Tuning a minibinder against ribonuclease H

Our target was ribonuclease H from the Rhizobium/Agrobacterium group, with this sequence: MMESSAPHDLQLYVDGSYDPIKRIGGWGVVMLRNNVEVASRSGSIGCADSSAPELLAILEALHWLDENAPGEAATIWSDSTYTVTGCNRWRHIWRTNHWRKRAPNGKGRSRDVPNVDHWKALDTCLTRCDRIEIAWCKGHVGLPWNERADALARQAIQHATVATAVC

The binder started out as: MTPQERAEQNFREARREFNRAYRAWQAVVQKYASIPLPNFTGDQLDESIDAILRLDRATKAQKKAHRAAQ

A model of the two together, with the target as the first chain:
Amino acid sequence: MMESSAPHDLQLYVDGSYDPIKRIGGWGVVMLRNNVEVASRSGSIGCADSSAPELLAILEALHWLDENAPGEAATIWSDSTYTVTGCNRWRHIWRTNHWRKRAPNGKGRSRDVPNVDHWKALDTCLTRCDRIEIAWCKGHVGLPWNERADALARQAIQHATVATAVC
Amino acid sequence: MTPQERAEQNFREARREFNRAYRAWQAVVQKYASIPLPNFTGDQLDESIDAILRLDRATKAQKKAHRAAQ
């Protein structure tokens, strides 16, 4: 007999990867129904840090849900504590503060939060999609779907690197 | 030491740093547990973000070291 262990039968695993030498990020998303892979997506992005591909992976998961499973409840799993906490808690603070970091001791110039355009896009999508849960999974150990998403992200970097070298 | 033994040592070291980063993050969460999020100062938010980013770096390092030890 089949038994579901997840609150929703629709689950997405996301991950990002970053090559600091080439300054290329990769992202991967794996979509599951009842613990069976039904789709995957991946891509690359020129970027300055490892957070950008993590955020883009969630954005792409949300876009897939809009197109392929509108109105369905789902869980998006990420091993990035920063991304999960930002999605569930920090974005509300940042939005109230107009997406600016406070200057230390109230002195000096405030600055945009890092990756502000990605965070604004995530905030818009998550605010309108209250059926979507963003949850943390422990990266790398005993979680083959997180490892699959990581492999997709790394492969996307490799494909971008090879295409550049040939050209 | 063989290349496989070195890779396994690197994985154990990366796992120890992950555990340290996780405990450091939990300590920050507990330190500010009584403060509602809208009431965080900029310094409290920055400390929280720095601890989380250390944890994310440790997560990626552990994944990389695990792959090298396979």

All structures and binding effects here are computed predictions that experiments would have to confirm.

With L37E, our first candidate likely ranked alongside the starting binder. In the binder's loop, L37 had rested against target R89, W90 and I93. Glutamate kept the I93 contact, formed a salt bridge with R89 and hydrogen-bonded to W90, apparently an even trade of packing for polar bonds. The starting sequence remained our working design.

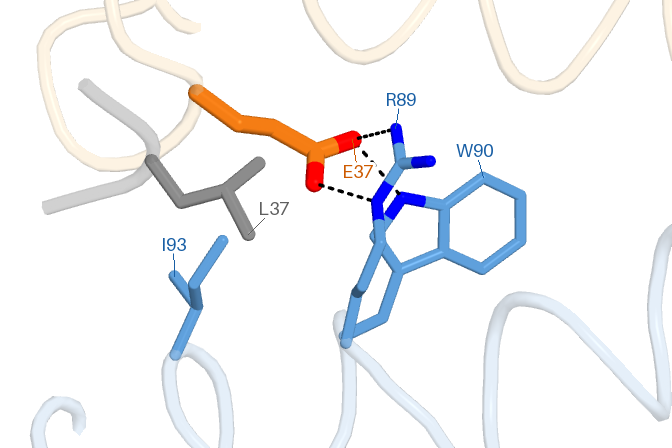
Binder mutation L37E, with the old side chain gray, the new one orange and target R89, W90 and I93 blue. Dashes in these pictures mark polar contacts in a single prediction; some don't hold up in repeat predictions, and the text doesn't count them.

Predicted binding strength for L37V seemed level with the working design. The smaller valine still reached target R89, W90 and I93, suggesting that leucine's extra length added little. Leucine stayed.

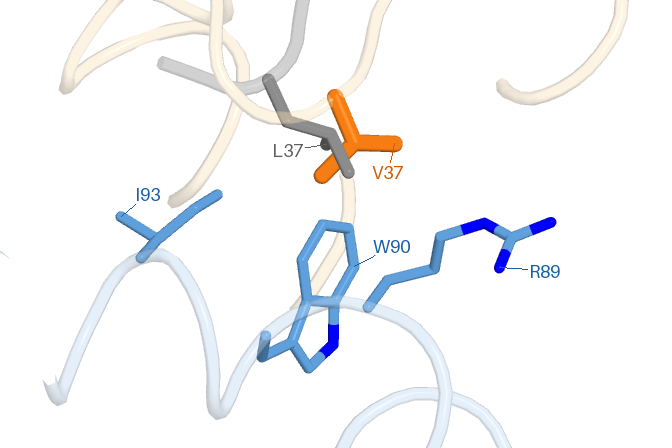
L37V beside target R89, W90 and I93.

For L55R/K63E, the computed result was a large loss of binding. Both positions lay in the binder's second helix. L55 had only grazed target T81, but K63 had formed salt bridges with D15, D79 and D150, hydrogen-bonded to N146 and leaned on H140. The candidate could not be placed reliably. Repulsion between glutamate and those acids was a plausible cause, although L55R may have contributed.

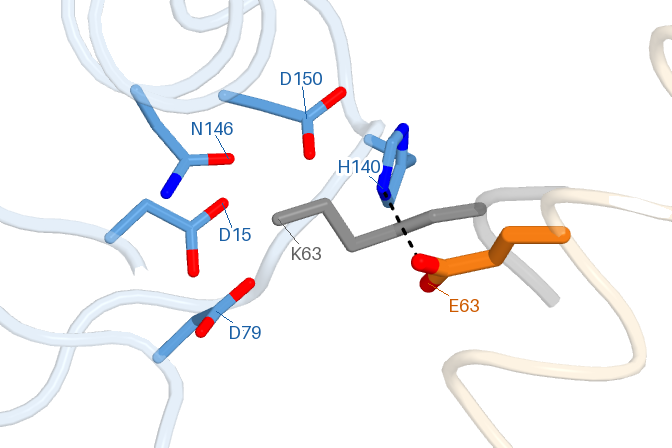
K63E with target D15, D79, H140, N146 and D150.

With L37F/S48Q applied, modelled binding was maintained, and neither mutation was kept. The loop's new aromatic ring lay against target R89, H92 and I93, exchanging W90 for H92. In the second helix, Q48 only brushed target W90, as serine had.

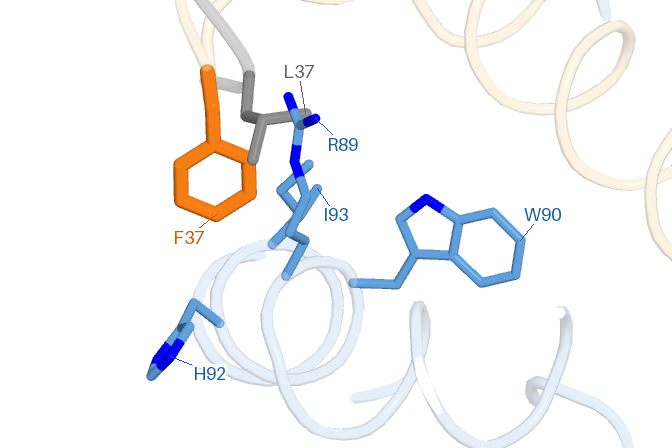
L37F among target R89, W90, H92 and I93.

The D56K/K63R candidate was predicted to bind far less tightly than the working design. In the second helix, D56 had hydrogen-bonded to target S80 and the backbone of T81 and Y82. Lysine cannot accept hydrogen bonds as aspartate does, and arginine, though still positive, might have fitted poorly among the acids around binder K63. No dependable complex emerged to support either explanation.

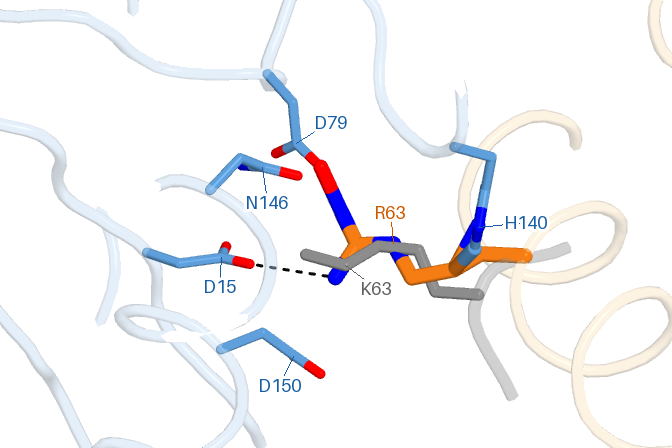
K63R with target D15, D79, H140, N146 and D150.

With G42A, the binder ranked about even with the working design in the predictions. Alanine's methyl group turned the second helix's glancing contact with target R102 into packing, without evident benefit, so glycine stayed.

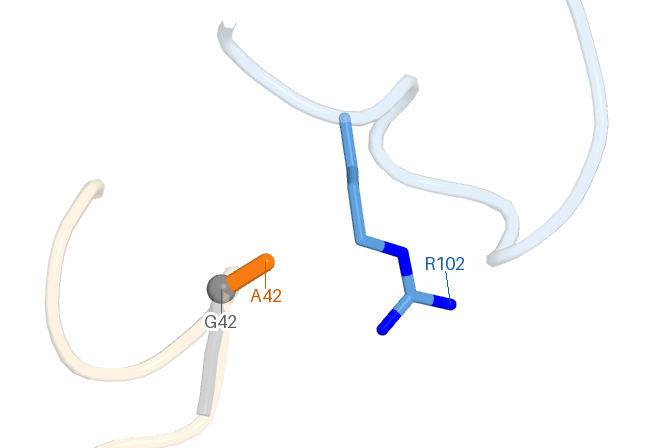
G42A next to target R102.

Expected binding strength for K60Y/K63L was far lower than for the working design. K60, a helical turn from K63, had made salt bridges with target D15, E54 and D79 and a hydrogen bond to the G16 backbone. This candidate had no trustworthy placement, perhaps because both positive charges facing the acidic cluster were gone.

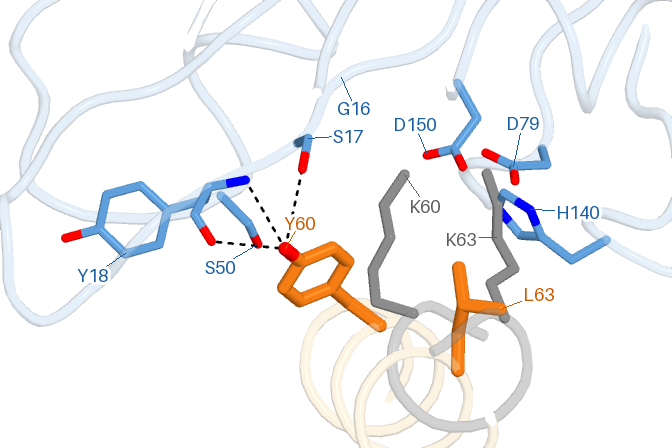
K60Y/K63L with target residues including G16, D79, H140 and D150.

For D56T/K63Y, the calculation returned a large binding loss and left the binder's position uncertain. Threonine probably could not reproduce aspartate's hydrogen bonds around target S80, while tyrosine offered no charge to D15, D79 and D150. Their separate effects remained unknown.

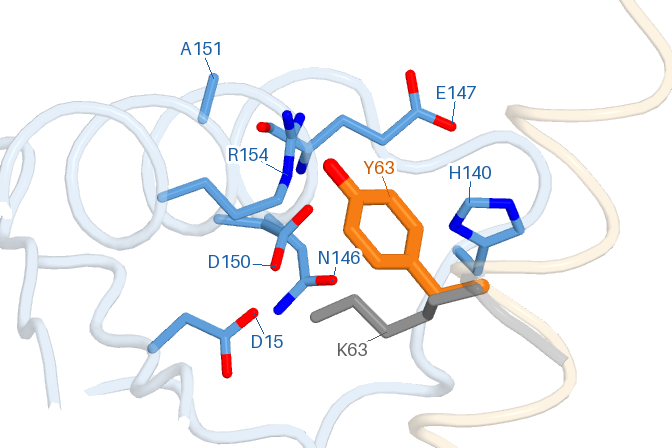
K63Y laid onto the earlier design's pose, near target D15, H140, N146 and D150.

With L45M applied, predicted binding was greatly enhanced. In the second helix, methionine sat against target W90, just as leucine had. The new contacts appeared elsewhere: binder F11, F18 and Y22 met target V141, G139 and W136, respectively. The flexible, unbranched side chain may have let the whole binder settle differently, although the local contact alone did not explain the gain. This became the working design.

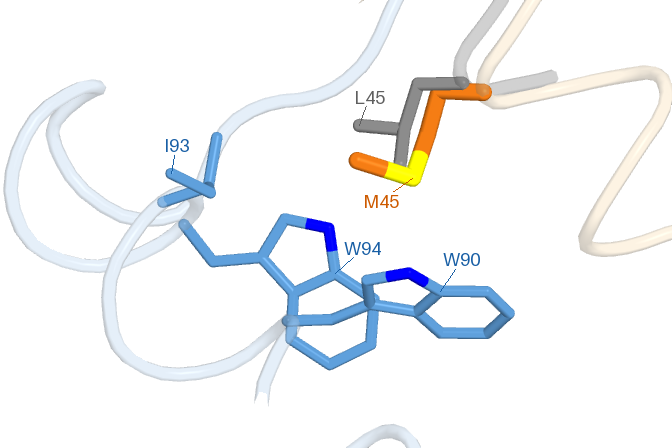
L45M beside target W90, I93 and W94.

The Q62R candidate was expected to bind less tightly than this new working design. Q62, in the second helix, had skimmed target G139, H140 and V141. Arginine pressed against H140, but the recently gained contacts of binder F11, F18 and Y22 disappeared, which may have outweighed the local addition.

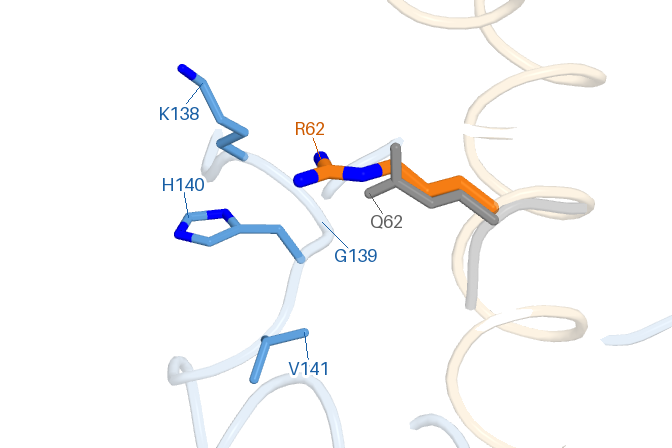
Q62R with target K138, G139, H140 and V141.

With Q62N, the binder likely ranked below the working design. The shorter amide only just reached target H140 and V141. Farther away, binder F40 gained packing with target W90 and M45 with W94, while binder P38 lost target I93 and I49 lost W90. These mixed shifts gave no clear explanation.

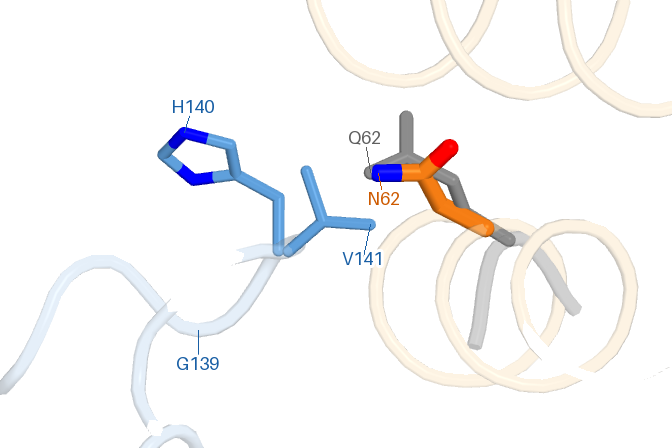
Q62N with target G139, H140 and V141.

Computed binding strength for D56Q/T59N was lower than for the working design. In the second helix, N59 kept threonine's contact with target G139 and added hydrogen bonds to D79. However, Q56 lost aspartate's hydrogen bonds to target S80, T81 and Y82, and binder K60 lost its salt bridge to D79. The new bonds apparently failed to make up for the old network.

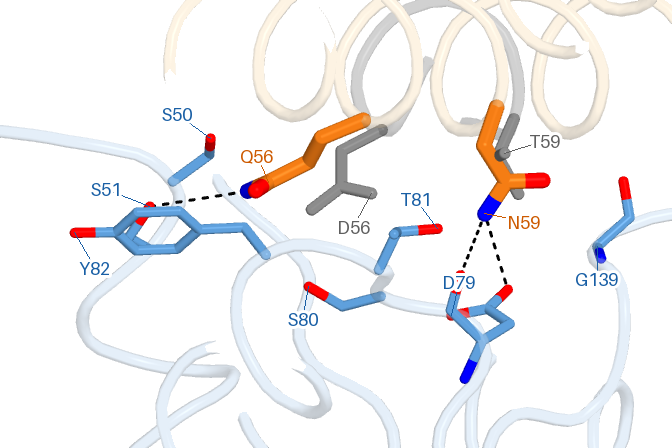
D56Q/T59N near target S51, D79, S80, T81, Y82 and G139.

For D56Y/K60Q, the prediction was a large loss of binding, with no reliable bound arrangement. A bulky ring replaced the aspartate beside target S80, and a neutral amide replaced the lysine facing D15, E54 and D79. Two neighboring polar anchors were presumably disrupted together.

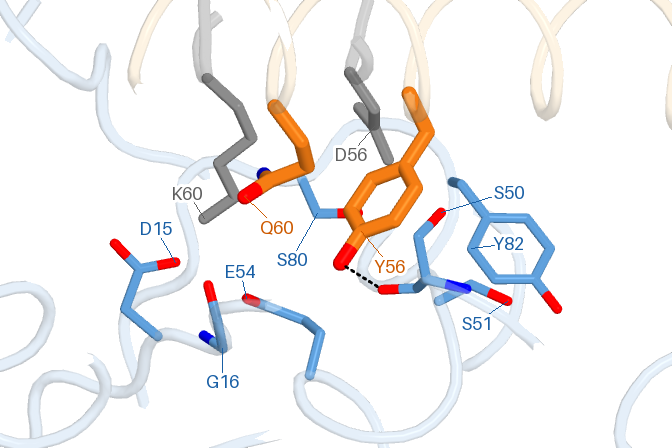
D56Y/K60Q near target D15, G16, E54, S80 and Y82.

With D43E/R67M applied, modelled binding was sharply reduced. Early in the second helix, D43 had lacked a steady partner, and glutamate scarcely reached target N105. At the other end, R67 had formed a salt bridge with target D150 and lain against R154 despite their like charges; methionine merely grazed both. Binder D46 gained a salt bridge to target K101, but F11 and Y22 of the binder lost their packing, and F18 shifted from target G139 to H140. Losing the D150 bridge may have mattered, though neither mutation was tried alone.

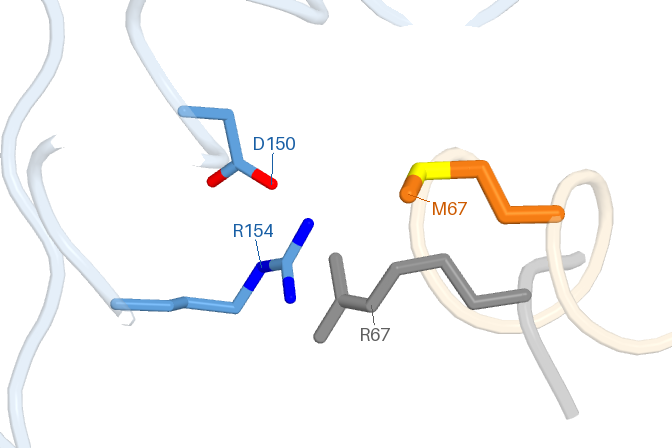
R67M beside target D150 and R154.

The P3E/I52E candidate was predicted to bind far more tightly than the working design. Position 3, in the first helix, had no lasting target contact before or after. In the second helix, E52 preserved isoleucine's packing against target T81, Y82, T85 and W90, added a hydrogen bond to W90, and bonded through its own backbone to T81. Glutamate plausibly suited this spot because its carbon stem can pack while its tip accepts a hydrogen bond from tryptophan. Elsewhere, binder F18 moved from target G139 to H140, binder L37 and F40 gained target H92 and W90, and binder F11 and P38 lost contacts. The mutations were not tested separately, and both entered the working design.

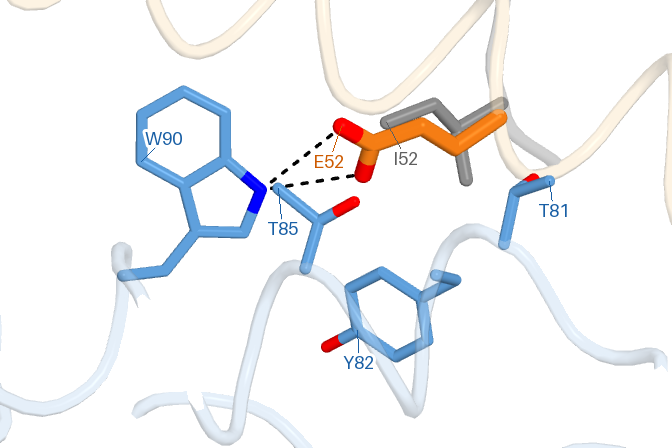
I52E among target T81, Y82, T85 and W90.

With D46P/E52R, the binder likely ranked far below the working design, and no convincing complex was found. Proline removed the charge that had paired D46 with target R102 and may have distorted the second helix. Arginine was larger than E52 and ill suited to accepting a hydrogen bond from target W90. Either could have been responsible.

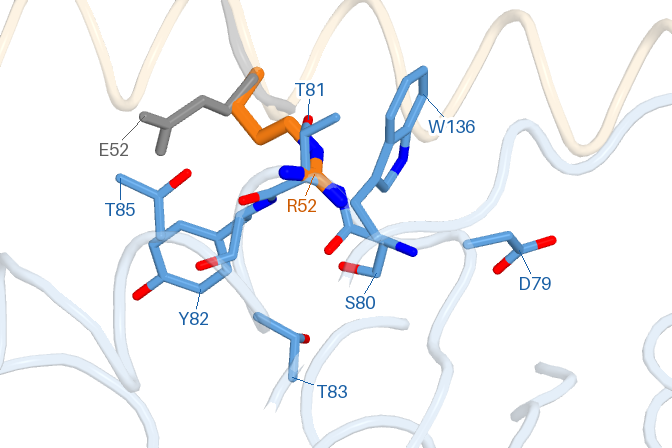
E52R laid onto the earlier design's pose, near target D79, T81, Y82, T85 and W136.

The best design overall therefore carried P3E/L45M/I52E. It had a confidently modelled interface and was predicted to bind far better than the start. Its sequence was: MTEQERAEQNFREARREFNRAYRAWQAVVQKYASIPLPNFTGDQMDESIDAELRLDRATKAQKKAHRAAQ

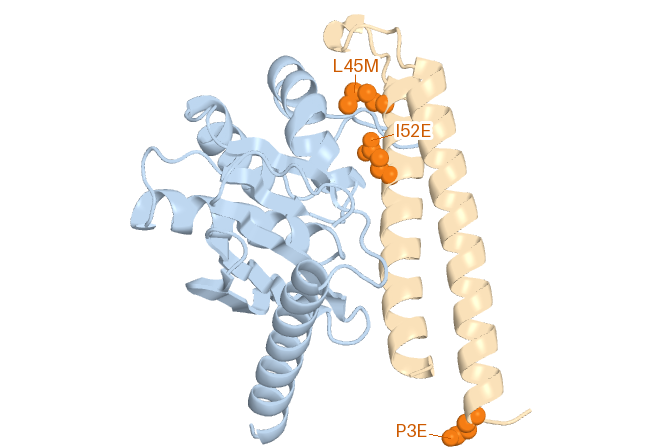
The whole final complex, with the target pale blue, the binder pale orange and the P3E/L45M/I52E side chains as orange spheres.

So what did this target want from a binder? The predictions favored a second helix that presented lysines at 60 and 63 to the target's acidic cluster around D15 and D79, arginine at 67 to D150, and aspartate at 56 to S80 and the adjoining backbone. Every candidate that altered these positions fared worse, although each carried a pair of mutations.

Around target Y82 and W90, the predictions favored flexible, hydrophobic methionine at binder position 45 and, in the company of P3E, a glutamate at 52 that both packed and hydrogen-bonded. Binder I49 and L53 added hydrophobic packing there, and the aromatic F18, Y22, W25 and F40 widened the interface. Loop position 37 tolerated smaller, aromatic and acidic side chains, whereas position 62 did better with glutamine than with arginine or asparagine. The changes to avoid, on these predictions, were removing or reversing the positive charges facing the target's acids, replacing binder D56, and combining proline at 46 with arginine at 52.